Biochemist: The target is the FabA/FabZ beta-hydroxyacyl-(acyl-carrier-protein) dehydratase from Sporocytophaga.

Target sequence: MLQEKNFYKVQAVEPVTEGSLKVRVELNEKHKIFEGHFPGNPVVPGVCMVQMIKEMLSSVLEKELTLVTGDNLKFMNIVNPEVNKFLDFDINYKQLEDSVIKVNNTIFFEDKVFFKFSGTFK

Starting minibinder: QSVMEDTLFMIPSFNTFLRRNGGKFGKKLAREYIKDVKKIFAQGLSPREIMTKVLLLDQKYLDKFLAN

The predicted pose of the binder on its target:
């Protein structure tokens, strides 16, 4: 898990309604994952953003989740952890048949949107 | 914006990440990653199926990278 490797830490979790939550994280800009990605301009890889979403959902639902489908993702702005140290996750999820969970997520901070993802986990 | 355009951006971004980190080990992972990407595209899958398989592949290689 990225959280266990000190890639990020959760600062706040706010359940909004059933199936909706907001999470604020602090990125570790000094994490070794950024040492070569890219010198002088570190960037959070897209797979790390999806992994963080999975880890947050797994924690809230108290079960280990696995990606079933990636339905859509959009790279709106690059996340540089030295400039974008804090991120907000707006996570909407719904349990479907056969323990499948549909997710829609926006990653943003203040008025800047970085990443959008929709998919399913189980 | 299409599912395929975002997937085609994600692949070179993650390949570059693997190549530039972890020295010789990272470069080995990047070569293996590209071979696996080619296998995904050879299957005649829909754009959504390709995105899903690339996400799973990226997770697999991220786990390999972090384990060392």
């Amino acid at each position: 898990m990225l959280q266990e490797k000190n890639f990020y830490k959760v600062q706040a979790v706010e359940p909004v309604t059933e199936g909706s939550l907001k999470v604020r994280v602090e990125l570790n800009e000094k994490h070794k994952i950024f040492e070569g990605h890219f010198p002088g301009n570190p960037v959070v890889p897209g797979v790390c953003m999806v992994q963080m979403i999975k880890e947050m959902l797994s924690s809230v639902l108290e079960k280990e989740l696995t990606l079933v489908t990636g339905d859509n993702l959009k790279f709106m702005n690059i996340v540089n952890p030295e400039v974008n140290k804090f991120l907000d996750f707006d996570i909407n999820y719904k349990q479907l048949e056969d323990s499948v969970i549909k997710v829609n997520n926006t990653i943003f901070f203040e008025d800047k949107v970085f990443f959008k993802f929709s998919g399913t986990f189980k | 914006q299409s599912v395929m355009e975002d997937t085609l951006f994600m692949i070179p971004s993650f390949n570059t990440f693997l190549r530039r980190n972890g020295g010789k080990f990272g470069k080995k992972l990047a070569r293996e990653y590209i071979k696996d990407v080619k296998k995904i595209f050879a299957q005649g899958l829909s754009p959504r199926e390709i995105m899903t398989k690339v996400l799973l592949l990226d997770q697999k290689y991220l786990d390999k990278f972090l384990a060392n």

Structural biologist: Every structure here, like every gain, loss or lack of change in binding, is computed rather than measured.

Biochemist: We begin with Phe9Tyr/Phe14Leu in the binder's first helix, where Phe9 touches target Phe75 and Phe14 touches target Val47. What happens?

Structural biologist: Predicted affinity decreases sharply, with no reliable bound arrangement. These greasy contacts may tolerate an added hydroxyl or a lost ring poorly.

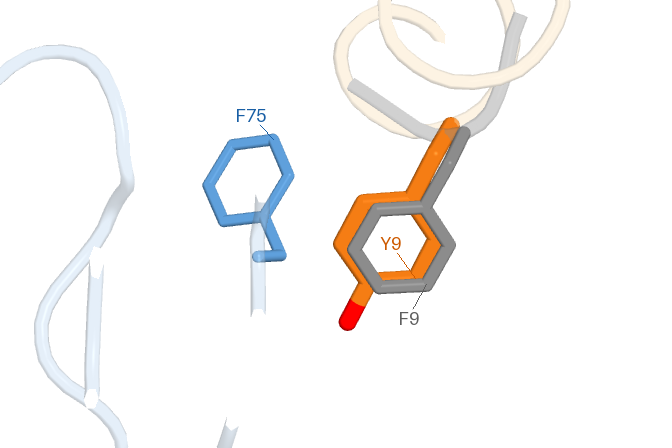
Phe9Tyr beside target Phe75, with the old side chain gray, the new one orange and the target blue. In every panel, a dashed line is a polar contact in that particular model; the description keeps to bonds found in a majority of the models.

Biochemist: And Thr16Ser/Leu62Ile? Binder Thr16 has no consistent partner, while Leu62, in the third helix, meets target Val47 and Cys48.

Structural biologist: Computed binding goes far down from the start, and the binder's placement becomes uncertain. Isoleucine's branching may fit badly, though serine could contribute.

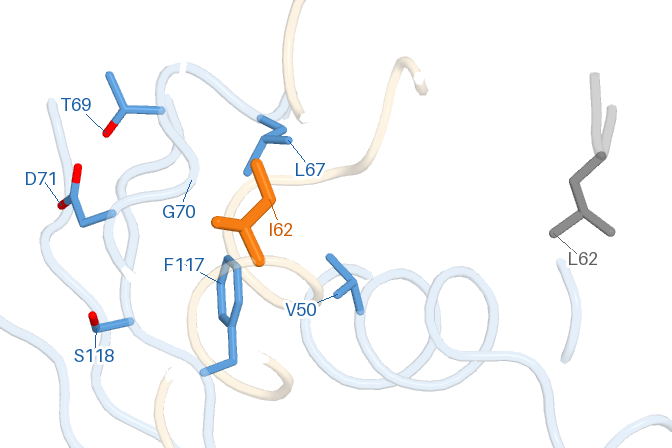
Leu62Ile overlaid on the earlier pose, with target residues including Val50, Leu67 and Phe117.

Biochemist: What about Asp6Asn/Phe17Trp? In the first helix, Asp6 rests against target Leu73, and Phe17 against target Ile33 and Pro45.

Structural biologist: Predicted affinity increases, making this the best design so far. Both positions keep their partners, and Asn6 adds a hydrogen bond to the target's Leu73 backbone. Binder Gln59 trades contact with target Val47 for a hydrogen bond to Gln51. The amide's ability to donate a hydrogen bond may help, as may the larger ring.

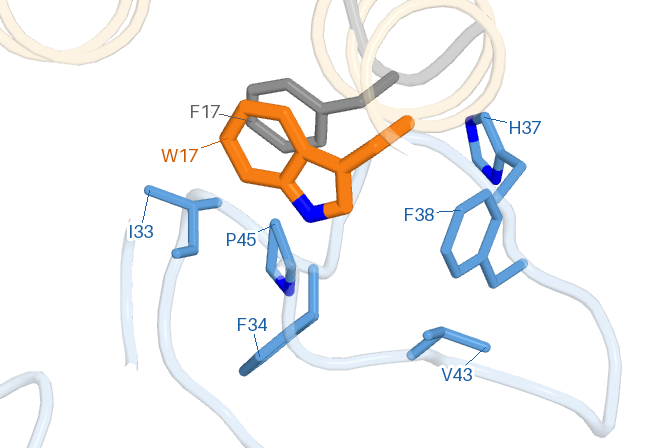
Phe17Trp among target Ile33, Phe38, Pro45 and their neighbours.

Biochemist: Carrying both forward, what does Phe14Gly/Arg48Glu do? Binder Phe14 now covers target Pro45 and Val47, and Arg48, in the third helix, touches target Asp71.

Structural biologist: Computed binding drops steeply, leaving no dependable pose. Glycine removes the ring and may loosen the helix, while glutamate could repel Asp71.

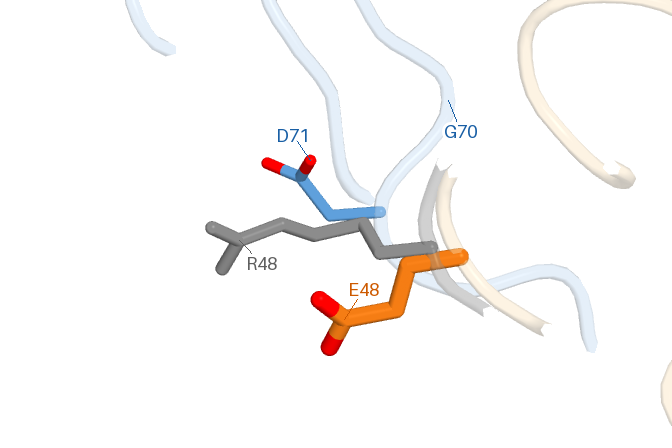
Arg48Glu near target Gly70 and Asp71.

Biochemist: Next is Phe14Tyr/Leu62Gln, changing two binder residues that share target Val47.

Structural biologist: There is a large decrease in predicted affinity, and no trustworthy complex. Both substitutions add polarity, which probably suits this hydrophobic patch poorly.

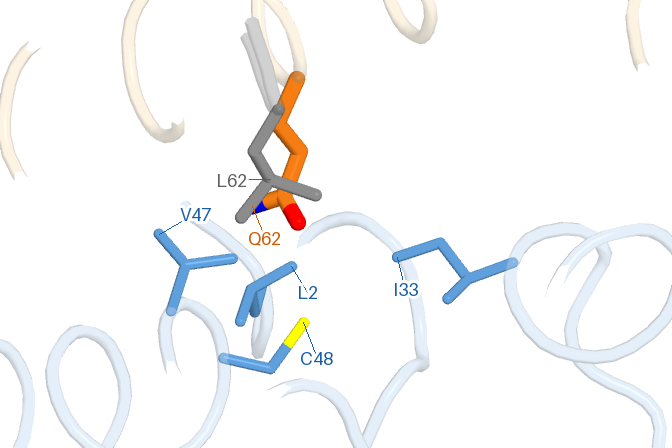
Leu62Gln with target Leu2, Ile33, Val47 and Cys48.

Biochemist: How about Arg20Leu/Leu62Arg? Binder Arg20 lies against target Phe38, and Leu62 against target Val47 and Cys48.

Structural biologist: Computed binding goes down heavily, and the binder cannot be placed with confidence. Burying a charge at position 62 is a plausible cause, although losing Arg20 may also matter.

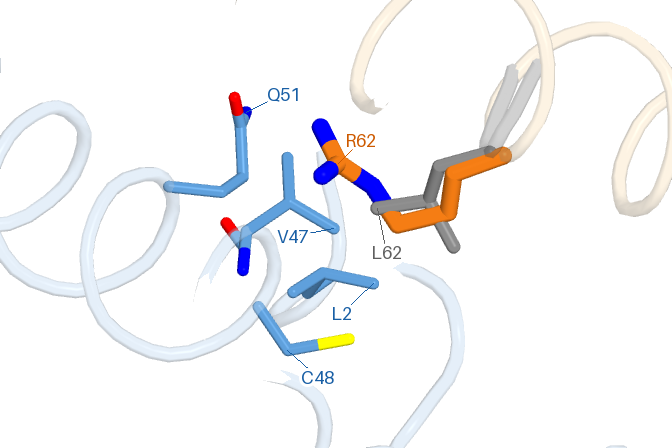
Leu62Arg superimposed on the earlier pose, beside target Leu2, Val47, Cys48 and Gln51.

Biochemist: And Arg48Phe/Leu55Asn? Along the third helix, Arg48 contacts target Asp71, and Leu55 contacts target Leu67 and Leu73.

Structural biologist: Predicted affinity decreases greatly, without a clear pose. A small polar amide probably replaces leucine poorly between two target leucines, and phenylalanine cannot pair with an acid as arginine can.

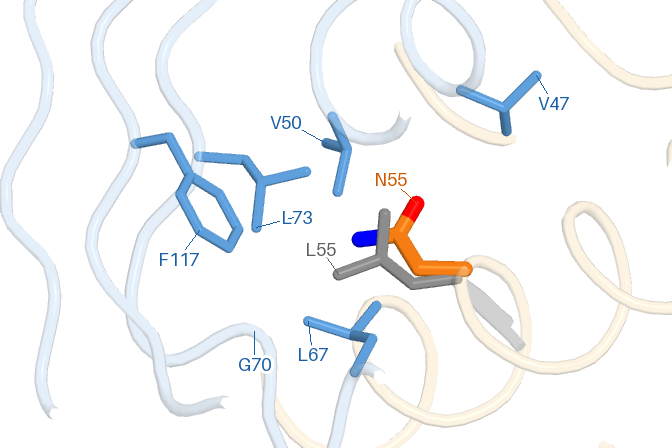
Leu55Asn amid target residues including Leu67, Leu73 and Phe117.

Biochemist: This round brings Arg48Tyr/Phe65Lys. Binder Arg48 adjoins target Asp71, while Phe65, farther along that helix, touches target Ile33.

Structural biologist: Computed binding falls a long way, and the geometry is uncertain. Removing a positive charge near Asp71 or introducing one near Ile33 could be responsible.

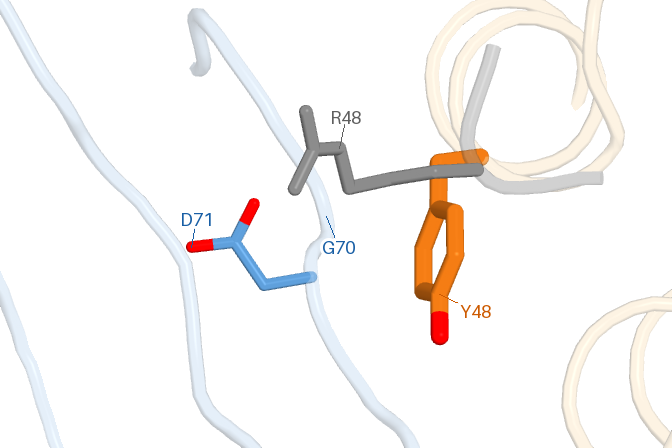
Arg48Tyr next to target Gly70 and Asp71.

Biochemist: What of Met51Ile/Leu56Lys? Binder Met51 lies along the target strand from Gly70 to Leu73, and Leu56 meets target Leu67.

Structural biologist: The loss in predicted affinity is large, with no convincing complex. Flexible methionine may follow the strand better than isoleucine, and lysine may weaken a hydrophobic contact.

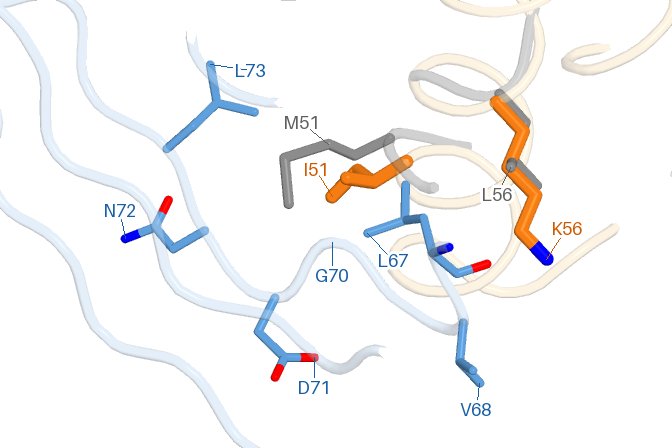
Met51Ile/Leu56Lys overlaid on the earlier pose, with target Leu67, Val68 and Gly70 through Leu73.

Biochemist: Then Trp17Tyr/Asn21Phe? Binder Trp17 sits against target Ile33 and Pro45, and Asn21, in the following loop, against target Gly36.

Structural biologist: Computed binding goes down. Tyr17 keeps target Ile33 but exchanges Pro45 for Gly36 and His37, while Phe21 reaches target Glu35 and Gly36. Binder Leu62 leaves target Val47 and Cys48, so the new loop contacts apparently fail to repay the lost packing.

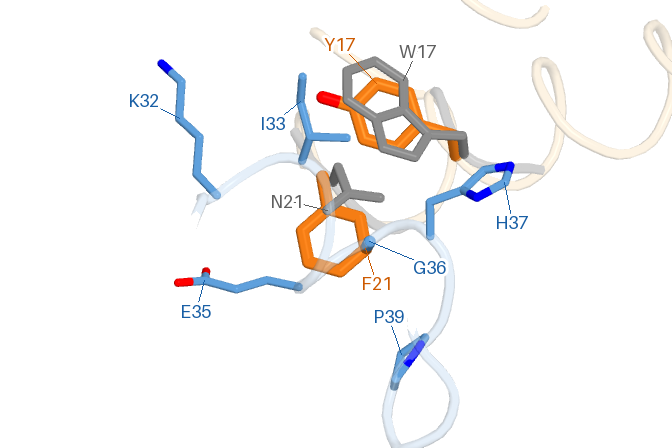
Trp17Tyr/Asn21Phe near target Ile33, Glu35, Gly36 and His37, with the old binder overlaid on the new pose.

Biochemist: What follows from Thr7Ile/Thr52Asn? Binder Thr7 has no lasting target contact, while Thr52 touches target Thr69 and hydrogen-bonds to the Gly70 backbone.

Structural biologist: Predicted affinity increases greatly, and both substitutions join the best design so far. The local contacts don't explain it: Ile7 still lacks a steady partner, and Asn52 does what threonine did. Elsewhere, binder Gln1 and Asn6 gain hydrogen bonds to the target's Phe75 backbone, Asn6 shifting there from Leu73, and binder Arg48 loses its packing against target Asp71.

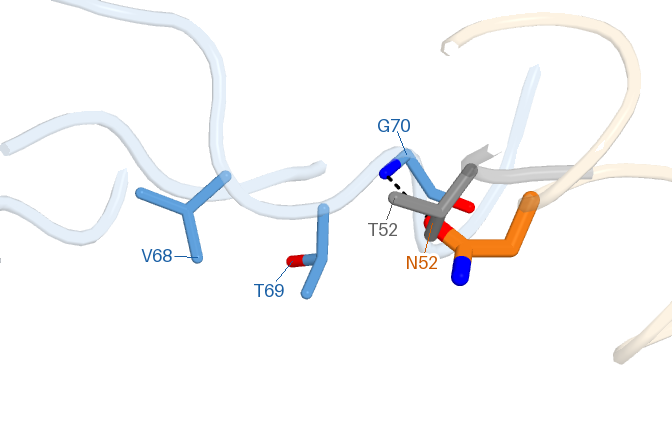
Thr52Asn alongside target Val68, Thr69 and Gly70.

Biochemist: From there, Asn6Phe/Arg48Gln? Binder Asn6 has that bond to Phe75, and Arg48 hydrogen-bonds to target Asn72 and the Asp71 backbone.

Structural biologist: Computed binding goes down sharply, and no reliable pose emerges. Phenylalanine cannot supply the amide's hydrogen bond, and glutamine is shorter than arginine, so both might weaken the hold on this strand.

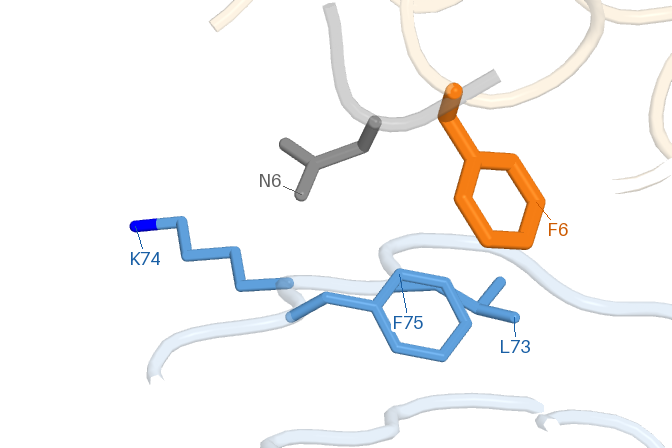
Asn6Phe by target Leu73, Lys74 and Phe75.

Biochemist: How does Ser13Thr/Asp58Glu fare? Ser13, in the first helix, only grazes target Val43 and Pro45, and Asp58, in the third, contacts target Val47.

Structural biologist: Computed binding goes up, and both are kept. Thr13 now nestles against Val43 and Pro45, while Glu58 stays on Val47. Binder Asn21 loses hydrogen bonds to the target's Ile33 and Phe34 backbone. Threonine's extra methyl may fill a gap, but its effect can't be separated from glutamate's.

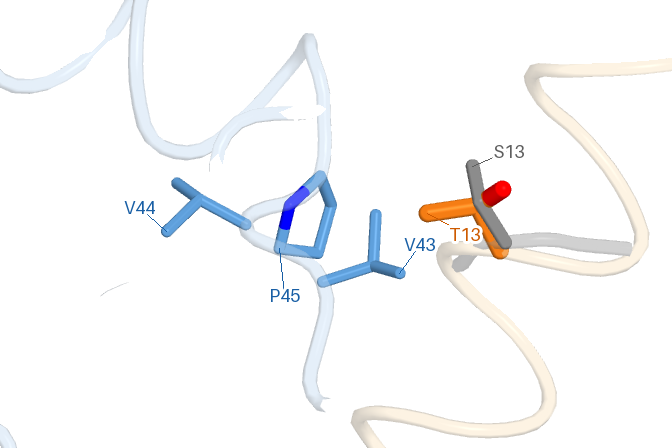
Ser13Thr beside target Val43, Val44 and Pro45.

Biochemist: And Met10Ile/Leu55Phe? Binder Met10 spans target Leu73 and Phe75, while Leu55 sits among target Val47, Leu67, Leu73 and Phe117.

Structural biologist: Predicted affinity decreases steeply. Ile10 retains only Phe75, and Phe55 swaps Val47 for target Val50 and Gly70. Binder Arg48 and Met51 both lose target Asn72. Shorter reach at 10 or extra bulk at 55 may disturb the fit.

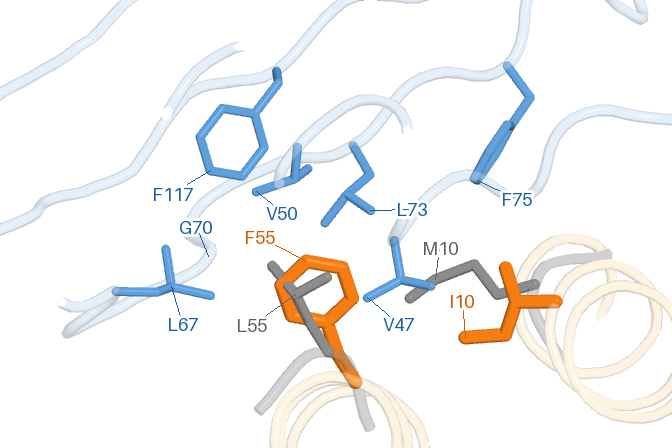
Met10Ile/Leu55Phe with target residues including Val50, Leu67, Leu73 and Phe75.

Biochemist: What about Arg20Trp/Asn21Leu, where binder Arg20 leans on target Phe38 and Asn21 on target Ile33?

Structural biologist: Computed binding ends up far lower. Trp20 contacts target Gly36 instead, and Leu21 merely brushes target Lys32. Binder Thr13 and Phe14 lose target Pro45, suggesting that the first helix is displaced.

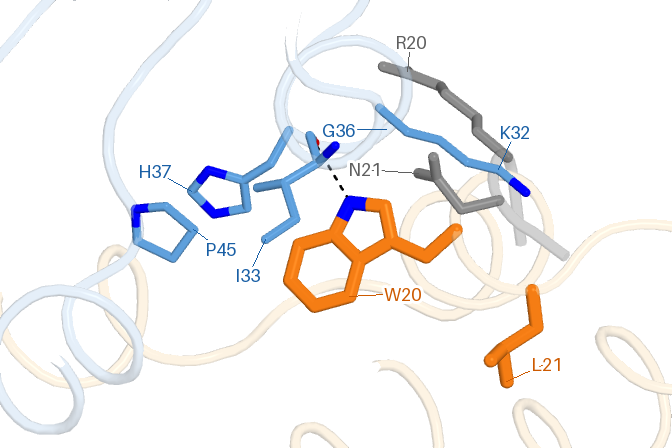
Arg20Trp/Asn21Leu near target Lys32, Ile33, Gly36 and Pro45, with the old binder superimposed on the new pose.

Biochemist: Now Met10Phe/Leu55Ile. Binder Met10 again starts on target Leu73 and Phe75, and Leu55 on target Val47, Leu67, Leu73 and Phe117.

Structural biologist: A large decrease in predicted affinity follows. Phe10 adds target Gly46 and Val47, but Ile55 loses Val47 and Leu67 while gaining target Gly70. Binder Thr13, Phe14 and Trp17 also shed contacts. Shape seems to matter here as well as hydrophobicity.

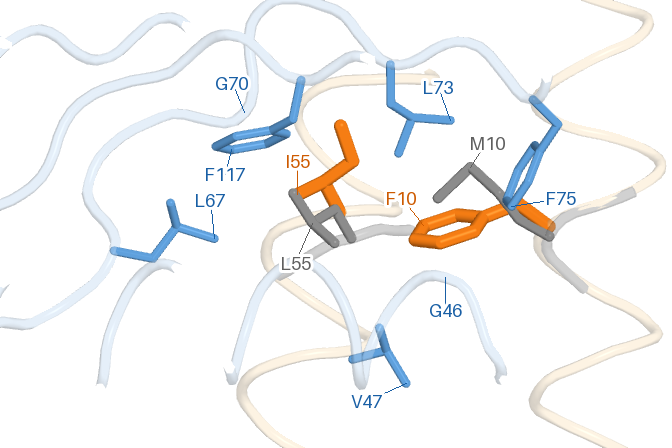
Met10Phe/Leu55Ile among target residues including Gly46, Val47, Leu73 and Phe117.

Biochemist: And Asn6Met/Leu56Met? Binder Asn6 hydrogen-bonds to the target's Phe75 backbone, and Leu56 touches target Leu67.

Structural biologist: Computed binding goes down. Met6 touches target Lys74 and Phe75 without that bond, and Met56 adds target Val68. Binder Met51 loses target Asn72, and Leu55 loses target Phe117. These losses probably outweigh the added contact.

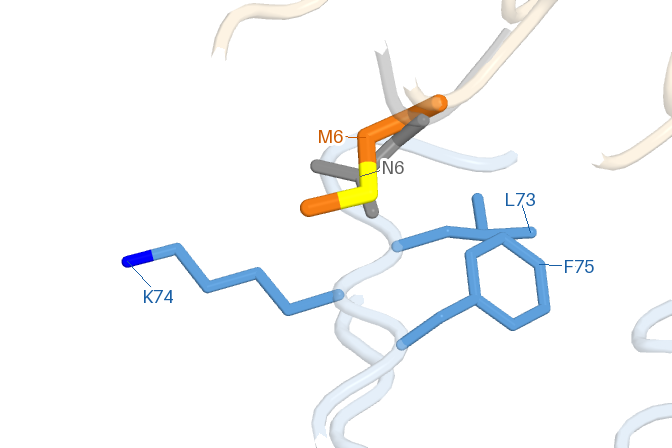
Asn6Met with target Leu73, Lys74 and Phe75.

Biochemist: Which design is best overall?

Structural biologist: The one carrying Asp6Asn/Thr7Ile/Ser13Thr/Phe17Trp/Thr52Asn/Asp58Glu, with a confidently modelled interface and predicted affinity far above the start.

Its sequence: QSVMENILFMIPTFNTWLRRNGGKFGKKLAREYIKDVKKIFAQGLSPREIMNKVLLLEQKYLDKFLAN

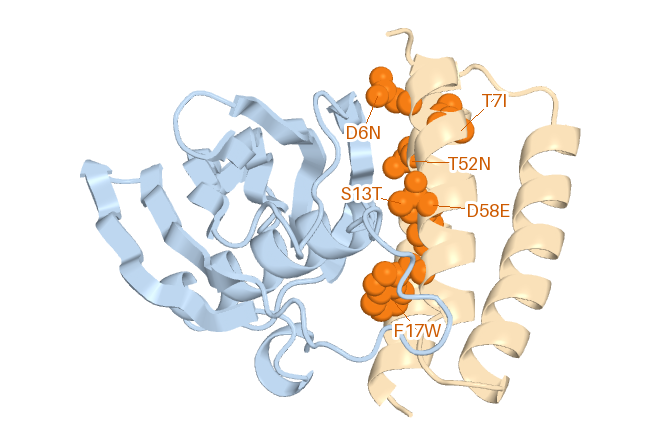
The final complex, with the target pale blue, the binder pale orange and the substituted side chains as orange spheres.

Biochemist: So what does this target want from a binder?

Structural biologist: The predictions favor two helices presenting a closely fitted hydrophobic face. On the first, Phe9 and Met10 cover target Phe75, while Thr13, Phe14 and Trp17 gather around target Pro45. On the third, flexible Met51 and leucines at 55, 56 and 62 cover target Val47, Cys48, Leu67, Leu73 and Phe117.

They also favor hydrogen-bonding side chains alongside that face: Asn6, Arg48 and Asn52 for the target backbone at Phe75, Asp71 and Gly70, respectively, and Gln59 for target Gln51.

Because substitutions come in pairs, individual blame is tentative. Still, the predictions argue against adding polarity at binder positions 14, 55 or 62, reshaping 10, 14, 55 or 62, making 6 or 21 hydrophobic, and replacing Arg20 or Arg48.